# Designing an antibody against KhpA

The target is KhpA, an RNA-binding protein from Lentisphaerota; the sequence used may represent just one domain.

Target sequence: MPEDVKDLECFVDYVVRALVDYPDQVKVIYETRGQDESLIKIDCNKEDVGKIVGKKGKTIMAIRSLVSGAAGRMQKKVSVEVND

The binder is an antibody Fv, with heavy and light chains each numbered sequentially.

Starting design: VH: EVQLQQSGPELVQPGASVKISCKTSGYPFELQVVHWVKQSHGKSLEWIGGINPGKGRTSYKQSFKDKATLTVDKSSSTAYMELNSLTSEDSAVYYCATGRLAYWGQGTLVTVSA VL: DILLTQSPAILSVSPGERVSFSCRASQSVDSRLHWFQQRINGSPRLLIEYANELASGIPSRFSGSGSGTDFTLTINSVESEDIADYYCQQIEKGVITFGSGTKLEIK

Structure prediction before any mutation:
């Protein structure tokens, strides 16, 4: 995992564990999509998916916006997805 | 450095209760479940339950639901386990652990006298 | 509850030998199976997370493999400090299960 993406992975991990009921089951997975594209996958207990997504998807969209903004300052595209 | 410091050994009479503390430091207390584990002398590890300090949610192994009560004090970053109606079968070392069990307390010996 | 069955109960090996510990789950846990070491009078110590990921500070002679229901912990060259009990562990919906443990002895 590239070092500059590690901070974004840690940020997502921190926020997701704050949102869920089962933080022990949170695993954040880095995946390369292309030369400057990465995906951060969130694996968690199925009962917690809604807590990460939020009402009308607002919570996950906020996480994506912050990650995308920070990644853009590093000339990278980083997506965030919740595995269900 | 993550640390979990448990309260000292307890010698108690049958029928009594005991409350064990687990003072934590070095990590955001509200973000990780604190788990409690029993180990009778010479026996394997047995999960008792866990408490999510941020949400207050508890989970218990079925056999401990009427034996153990898990609580937290967020202001002191301390988790507690109370064991009630003690019998000789409750004599064991009790551990607290957190960080998906990456960090463990030193254990608290509970001895229930005959 | 998911049951974790460890075998054998005791392993007796000579220093430098390769040894493997078995853990079987009663239903699939995918890769969410973890391994712990406990030396006499010590607290449990995390060795392996998620079947094959070495925990911080764990020597590379330890490795893990498996997925689904069948998992293996391997020590490729046993050292005297490895005398301990070894447990597998999993978490599902906040419920933790430990295996019954395997004791490692040095001949």
């Amino acid at each position: 995992m590239p070092e500059d993406v590690k901070d974004l992975e840690c940020f997502v991990d921190y926020v997701v564990r704050a949102l869920v009921d089962y933080p022990d089951q949170v695993k954040v997975i880095y995946e390369t999509r292309g030369q400057d594209e990465s995906l951060i996958k969130i694996d968690c207990n199925k009962e917690d998916v809604g807590k990460i997504v939020g009402k009308k998807g607002k919570t996950i969209m906020a996480i994506r916006s912050l990650v995308s903004g920070a990644a853009g300052r590093m000339q990278k595209k980083v997506s965030v997805e919740v595995n269900d | 450095e993550v640390q979990l410091q448990q309260s000292g050994p307890e010698l108690v009479q049958p029928g009594a209760s005991v409350k064990i503390s687990c003072k934590t430091s070095g990590y955001p207390f509200e973000l990780q479940v604190v788990h409690w584990v029993k180990q009778s002398h010479g026996k394997s590890l047995e999960w008792i339950g866990g408490i999510n300090p941020g949400k207050g949610r508890t989970s218990y192994k079925q056999s401990f639901k009427d034996k153990a009560t898990l609580t937290v004090d967020k202001s002191s970053s301390t988790a507690y386990m109370e064991l009630n109606s003690l019998t000789s079968e409750d004599s064991a070392v009790y551990y607290c652990a957190t960080g998906r069990l990456a960090y463990w307390g030193q254990g608290t010996l509970v001895t229930v006298s005959a | 509850d998911i049951l974790l069955t460890q075998s054998p109960a005791i392993l007796s090996v000579s220093p430098g030998e390769r040894v493997s510990f078995s853990c079987r789950a009663s239903q699939s846990v995918d890769s969410r199976l973890h391994w712990f070491q406990q030396r006499i009078n010590g607290s449990p110590r995390l060795l392996i997370e998620y079947a094959n990921e070495l925990a911080s500070g764990i020597p590379s002679r330890f490795s893990g493999s498996g997925s689904g229901t069948d998992f293996t912990l391997t020590i490729n060259s046993v050292e005297s400090e490895d005398i301990a009990d070894y447990y597998c562990q999993q978490i599902e919906k906040g419920v933790i299960t430990f295996g019954s443990g395997t004791k490692l002895e040095i001949k």

The site centres on the target loop from Val20 to Val26. Helical residues Tyr14, Arg17, Ala18, Leu19 and Glu47 adjoin it, along with strand residues Lys27 and Asp43 and loop residue Asn45.

Every structure and binding outcome here is computed, not measured. Each mutant is built from, and compared with, the baseline: the best design up to that point.

## 1. Heavy p.Asn52Asp and light p.Gly94Ile

Would this pair hurt the binder's grip on the target? No, predicted binding holds about steady, and the baseline stays.

Heavy Asn52 hydrogen-bonds to the target's Asp21 backbone, whereas Asp only grazes Pro23. Light position 94 trades a backbone hydrogen bond to Gln25 for packing against Tyr22. Light Lys93 loses its salt bridge to Glu47, but heavy Lys55 and light Arg32 gain hydrogen bonds to the backbones of Arg17 and Gln25, respectively. The gains and losses may cancel.

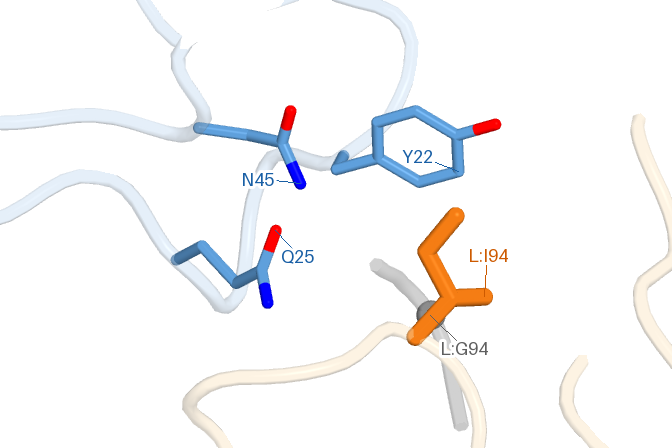
Light p.Gly94Ile near target Tyr22, Gln25 and Asn45, with the old residue gray, the new orange and the target blue. Each close-up shows one of several predicted models, with close polar atoms joined by dashes; the discussion ignores those that don't recur across predictions.

## 2. Heavy p.His35Arg

True or false: this mutation would boost affinity. False; predicted affinity falls sharply, and it is discarded.

His35, in CDR-H1, hydrogen-bonds to the target's Asp24. Arginine could in principle pair with that acid, yet the mutant cannot be placed reliably on the target. Histidine's compact shape probably matters more than added charge.

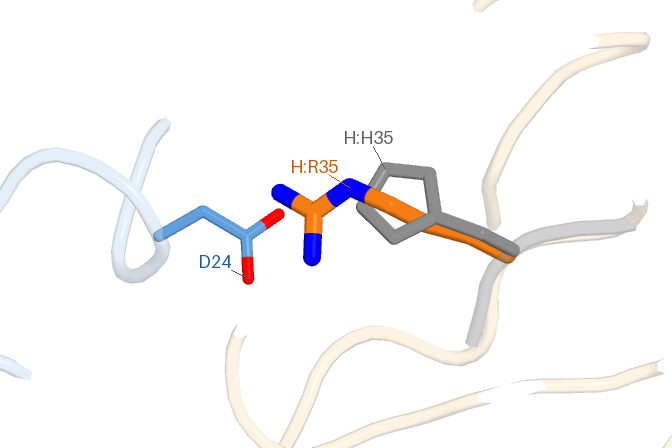
Heavy p.His35Arg laid onto the earlier design's pose, beside target Asp24.

## 3. Light p.Arg32Tyr

Briefly, what does this do to binding? It improves it in the prediction, and the mutant becomes the baseline.

This CDR-L1 position only brushes the target's Asp43, as either arginine or tyrosine. A flexible, charged side chain gives way to a more rigid aromatic one, but the contacts do not explain the gain.

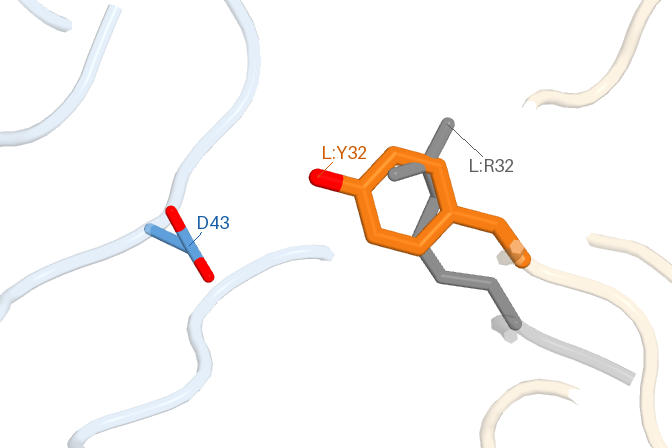
Light p.Arg32Tyr beside target Asp43.

## 4. Heavy p.Arg100Tyr and light p.Tyr50Arg

Is this a gain-of-affinity pair? No, it greatly reduces modelled affinity, and neither mutation is kept.

In the baseline, heavy Arg100 of CDR-H3 packs against the target's Asp24 and hydrogen-bonds to the Val26 backbone, despite lying near the like-charged Arg17. Light Tyr50 rests against target Lys27. No dependable pose emerges for the mutant. Losing Arg100's contacts or putting a positive charge beside Lys27 could each be responsible.

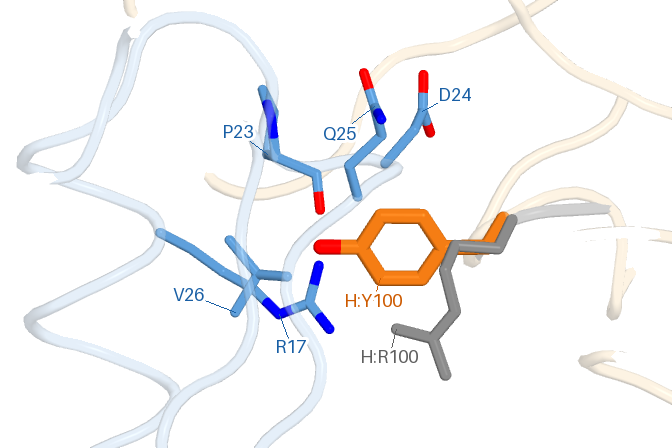
Heavy p.Arg100Tyr laid onto the earlier design's pose, with target Arg17 and Pro23 through Val26.

## 5. Heavy p.Leu31Val and p.His35Lys

If this mutant were made, would it lose grip on the target? Yes, its grip is predicted to loosen greatly, so the baseline stands.

Heavy Leu31 lies against Tyr14 and Ala18 on the target's helix, and the shorter valine may not reach them. Lysine, like arginine, replaces the ring that bonds to Asp24 with a long, charged chain. The mutant's placement is uncertain, and the two effects cannot be separated.

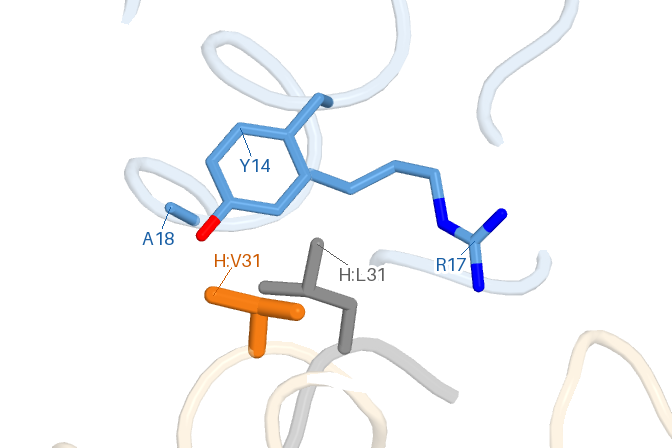
Heavy p.Leu31Val with target Tyr14, Arg17 and Ala18.

## 6. Light p.Lys93Gly

Would this mutation hurt the binder's grip? Yes, predicted binding is far weaker, and lysine stays.

Lys93, in CDR-L3, packs against the target's Tyr22, forms a salt bridge with Glu47 and hydrogen-bonds through its backbone to Gln25. Glycine leaves the model without a trustworthy pose. The salt bridge alone may not explain this, since mutant 1 loses it at little apparent cost. Glycine also removes the packing and may loosen the loop.

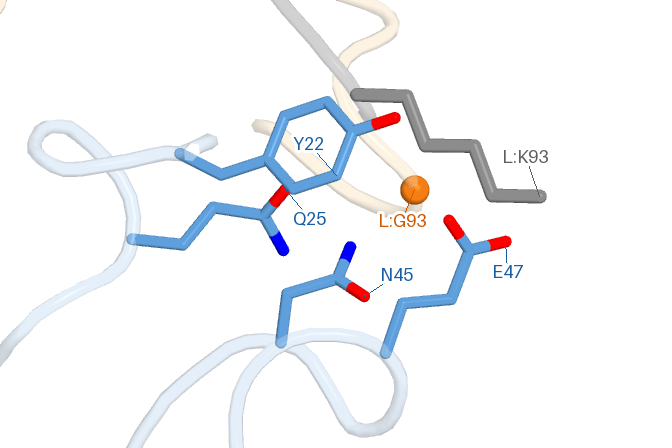
Light p.Lys93Gly with target Tyr22, Gln25, Asn45 and Glu47.

## 7. Heavy p.Leu31Pro and light p.Ile91Pro

True or false: these two prolines would boost affinity. False; computed affinity drops steeply, and both are rejected.

Heavy Leu31 covers target Tyr14 and Ala18, while light Ile91 packs against Asp24. Proline shortens both side chains and constrains the backbone, so it could distort either loop. With no reliable pose, neither mutation can be singled out.

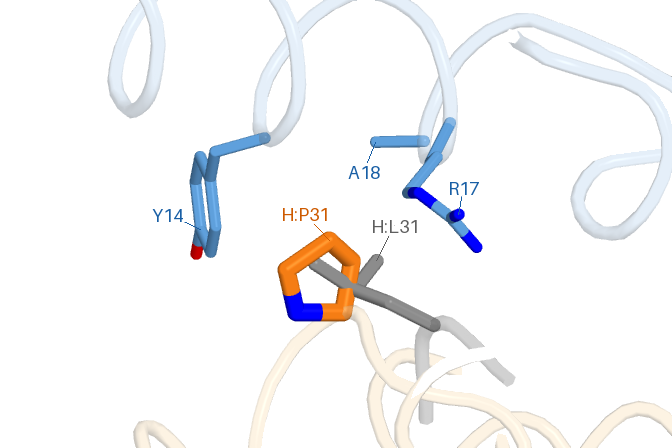
Heavy p.Leu31Pro with target Tyr14, Arg17 and Ala18.

## 8. Heavy p.Leu31Asp

In short, how does this affect binding? It severely impairs predicted binding, and leucine remains.

This time position 31 changes alone, and the complex is again poorly defined. Aspartate puts a short, charged group where leucine meets the target's Tyr14 ring and Ala18 methyl. The patch seems to need a hydrophobic side chain with enough reach, which also fits the valine and proline mutants.

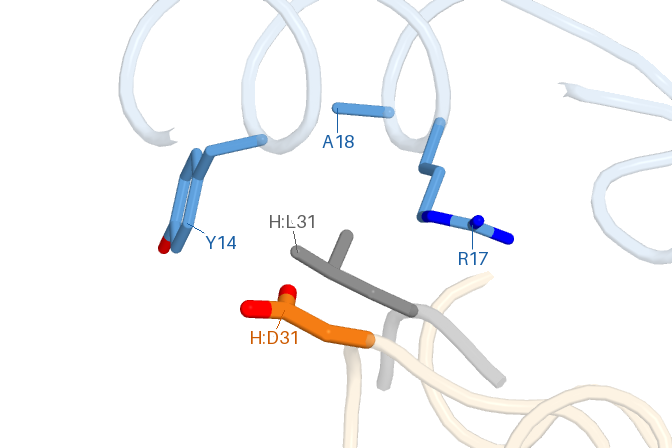
Heavy p.Leu31Asp laid onto the earlier design's pose, with target Tyr14, Arg17 and Ala18.

## 9. Heavy p.Arg100Asp

Is this a gain-of-affinity substitution? No, predicted affinity is much lower, and the baseline is unchanged.

Reversing the charge might relieve repulsion from the target's Arg17. However, aspartate would sit near the acidic Asp24, and it cannot donate arginine's hydrogen bond to the Val26 backbone. The mutant finds no convincing pose, suggesting that arginine's reach and hydrogen bonding outweigh the repulsion.

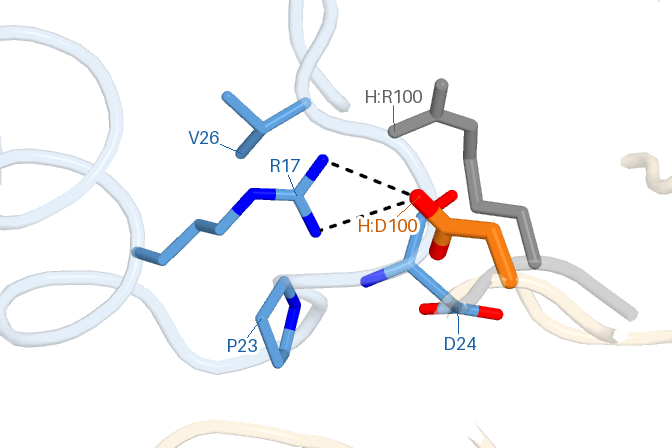
Heavy p.Arg100Asp with target Arg17, Pro23, Asp24 and Val26.

## 10. Heavy p.Pro28Leu and light p.Gly94Phe

Would a binder with these mutations lose grip? Yes, its modelled grip loosens drastically, and neither is retained.

Heavy Pro28 packs against target Tyr14, and light Gly94 now only skims Tyr22 and Gln25. The mutant has no well-defined placement. Leucine may cost CDR-H1 its rigidity, or phenylalanine may crowd the target loop. Since mutant 1 accommodates isoleucine at light 94, glycine does not appear essential.

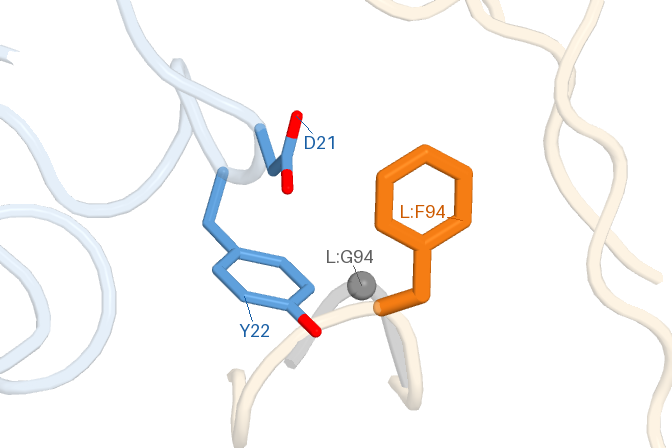
Light p.Gly94Phe with target Asp21 and Tyr22.

## 11. Heavy p.Asn52Phe

Would this mutation hurt the binder's grip? No, it is predicted to improve it, giving a new baseline.

By now Asn52, in CDR-H2, makes only glancing contact with the target's Asp21 and Pro23. Phenylalanine packs against both, and heavy Lys55 gains a hydrogen bond to the Leu19 backbone. Aromatic rings sit well against proline, and this one probably fills space that asparagine and aspartate leave open.

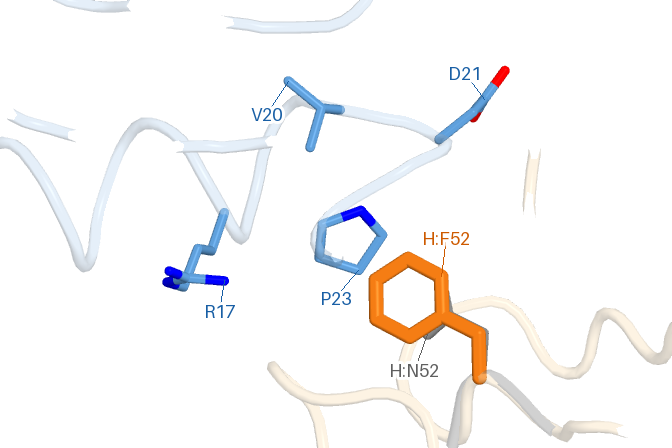
Heavy p.Asn52Phe with target Arg17, Val20, Asp21 and Pro23.

## 12. Heavy p.Arg100Asp and light p.Glu92Leu

True or false: this combination would boost affinity. False; expected affinity goes far down, and the pair is dropped.

No credible pose remains. Heavy Arg100's contacts with target Asp24 and Val26 are again at stake, and leucine cannot make light Glu92's hydrogen bonds to Gln25 and Asn45. Because p.Arg100Asp alone causes a large predicted loss in mutant 9, this says little about position 92.

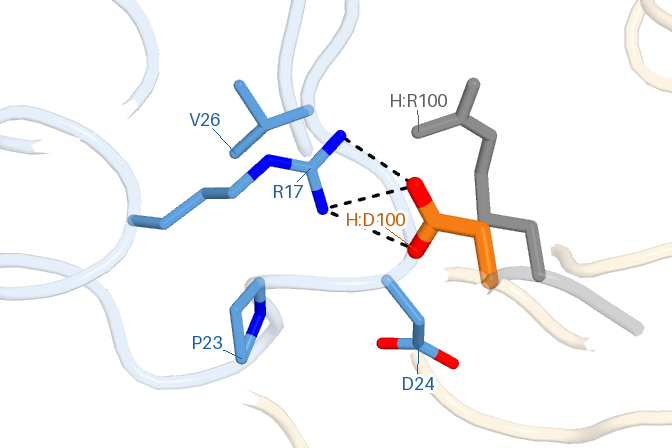
Heavy p.Arg100Asp with target Arg17, Pro23, Asp24 and Val26.

## 13. Heavy p.Gln32His and p.Phe52Asn

Briefly, what happens to binding? Little changes in the prediction, so the baseline keeps Gln32 and Phe52.

Heavy Gln32 scarcely reaches the target's Arg17, whereas histidine packs against it. Restoring Asn52 gives up the packing on Asp21 and Pro23, and heavy Lys55 loses its bond to the Leu19 backbone. Histidine may be making up for the missing phenylalanine.

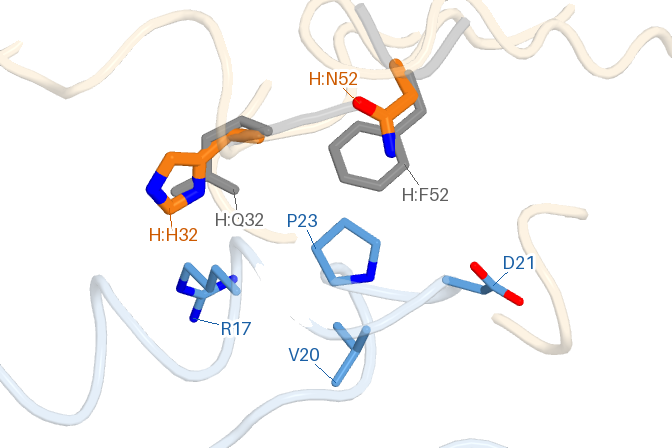
Heavy p.Phe52Asn and p.Gln32His with target Arg17, Val20, Asp21 and Pro23.

## 14. Heavy p.His35Leu

Does this substitution gain affinity? No, it cuts computed affinity sharply, and histidine is retained.

Leucine is close to histidine in size but cannot hydrogen-bond to the target's Asp24, and the pose becomes unreliable. Taken with the arginine and lysine mutants, this suggests that the position needs both a compact shape and a polar group.

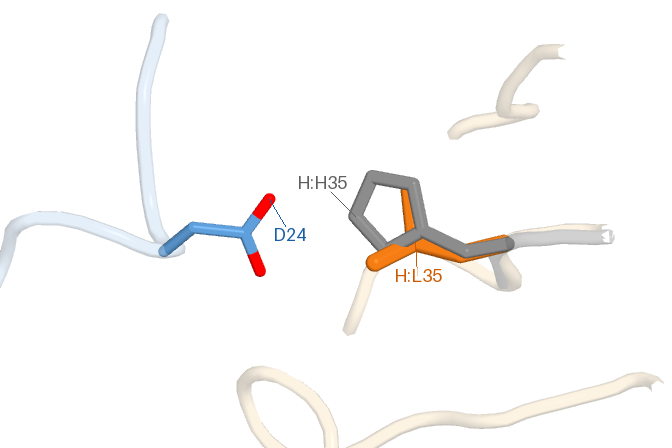
Heavy p.His35Leu laid onto the earlier design's pose, beside target Asp24.

## 15. Heavy p.Gln32His and light p.Glu92Asp

If this mutant were made, would it lose grip? No, its predicted grip tightens, and it becomes the baseline.

Heavy His32 again packs against target Arg17, now with Phe52 present. The shorter light Asp92 gives up glutamate's hydrogen bonds to Gln25 and Asn45 and only grazes them, while heavy Arg100 gains a hydrogen bond to the Asp24 backbone. The new contacts may outweigh those lost, but neither mutation is tested alone.

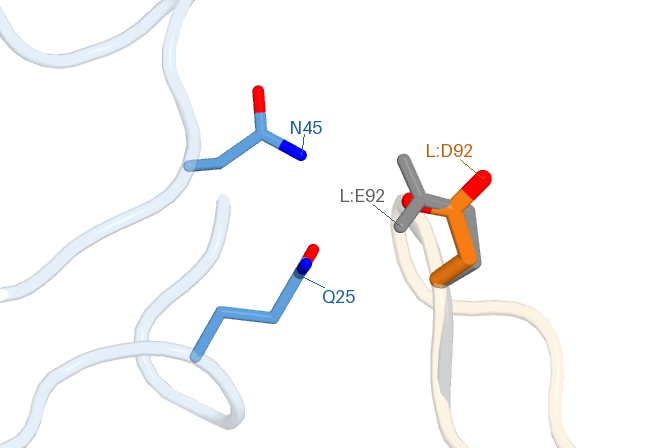
Light p.Glu92Asp with target Gln25 and Asn45.

## What does this target want from a binder?

Mutant 15 is the best design overall, with a confidently modelled interface and far better predicted binding than the start. It carries heavy p.Gln32His and p.Asn52Phe, and light p.Arg32Tyr and p.Glu92Asp.

Final design: VH: EVQLQQSGPELVQPGASVKISCKTSGYPFELHVVHWVKQSHGKSLEWIGGIFPGKGRTSYKQSFKDKATLTVDKSSSTAYMELNSLTSEDSAVYYCATGRLAYWGQGTLVTVSA VL: DILLTQSPAILSVSPGERVSFSCRASQSVDSYLHWFQQRINGSPRLLIEYANELASGIPSRFSGSGSGTDFTLTINSVESEDIADYYCQQIDKGVITFGSGTKLEIK

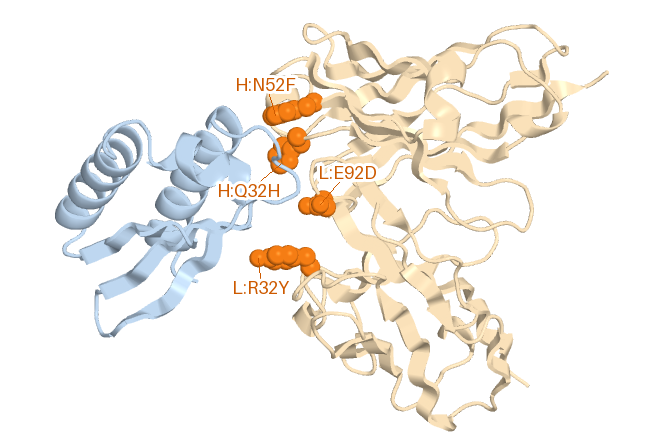
The whole final complex, with the target pale blue, the binder pale orange and side chains that differ from the start as orange spheres.

The predictions favor surrounding the target's Asp24 with a compact hydrogen-bonding histidine at heavy 35 and an arginine at heavy 100 that also reaches the Val26 backbone. They favor hydrophobic leucine at heavy 31 against Tyr14 and Ala18, and lysine at light 93 spanning Tyr22, Gln25 and Glu47.

Predicted gains come from aromatic rings: heavy Phe52 over Asp21 and Pro23, and light Tyr32, which hydrogen-bonds to Asp43 in the final model. Heavy His32 against Arg17 and light Asp92 are favored as a pair. Heavy Pro28 and light Tyr50 and Ile91 also provide packing, though they are never changed alone.

The predictions argue against long cationic or purely hydrophobic side chains at heavy 35, acids at heavy 31 or 100, and glycine at light 93. Here, matching a nearby target charge appears to be a poor trade for a side chain that already fits.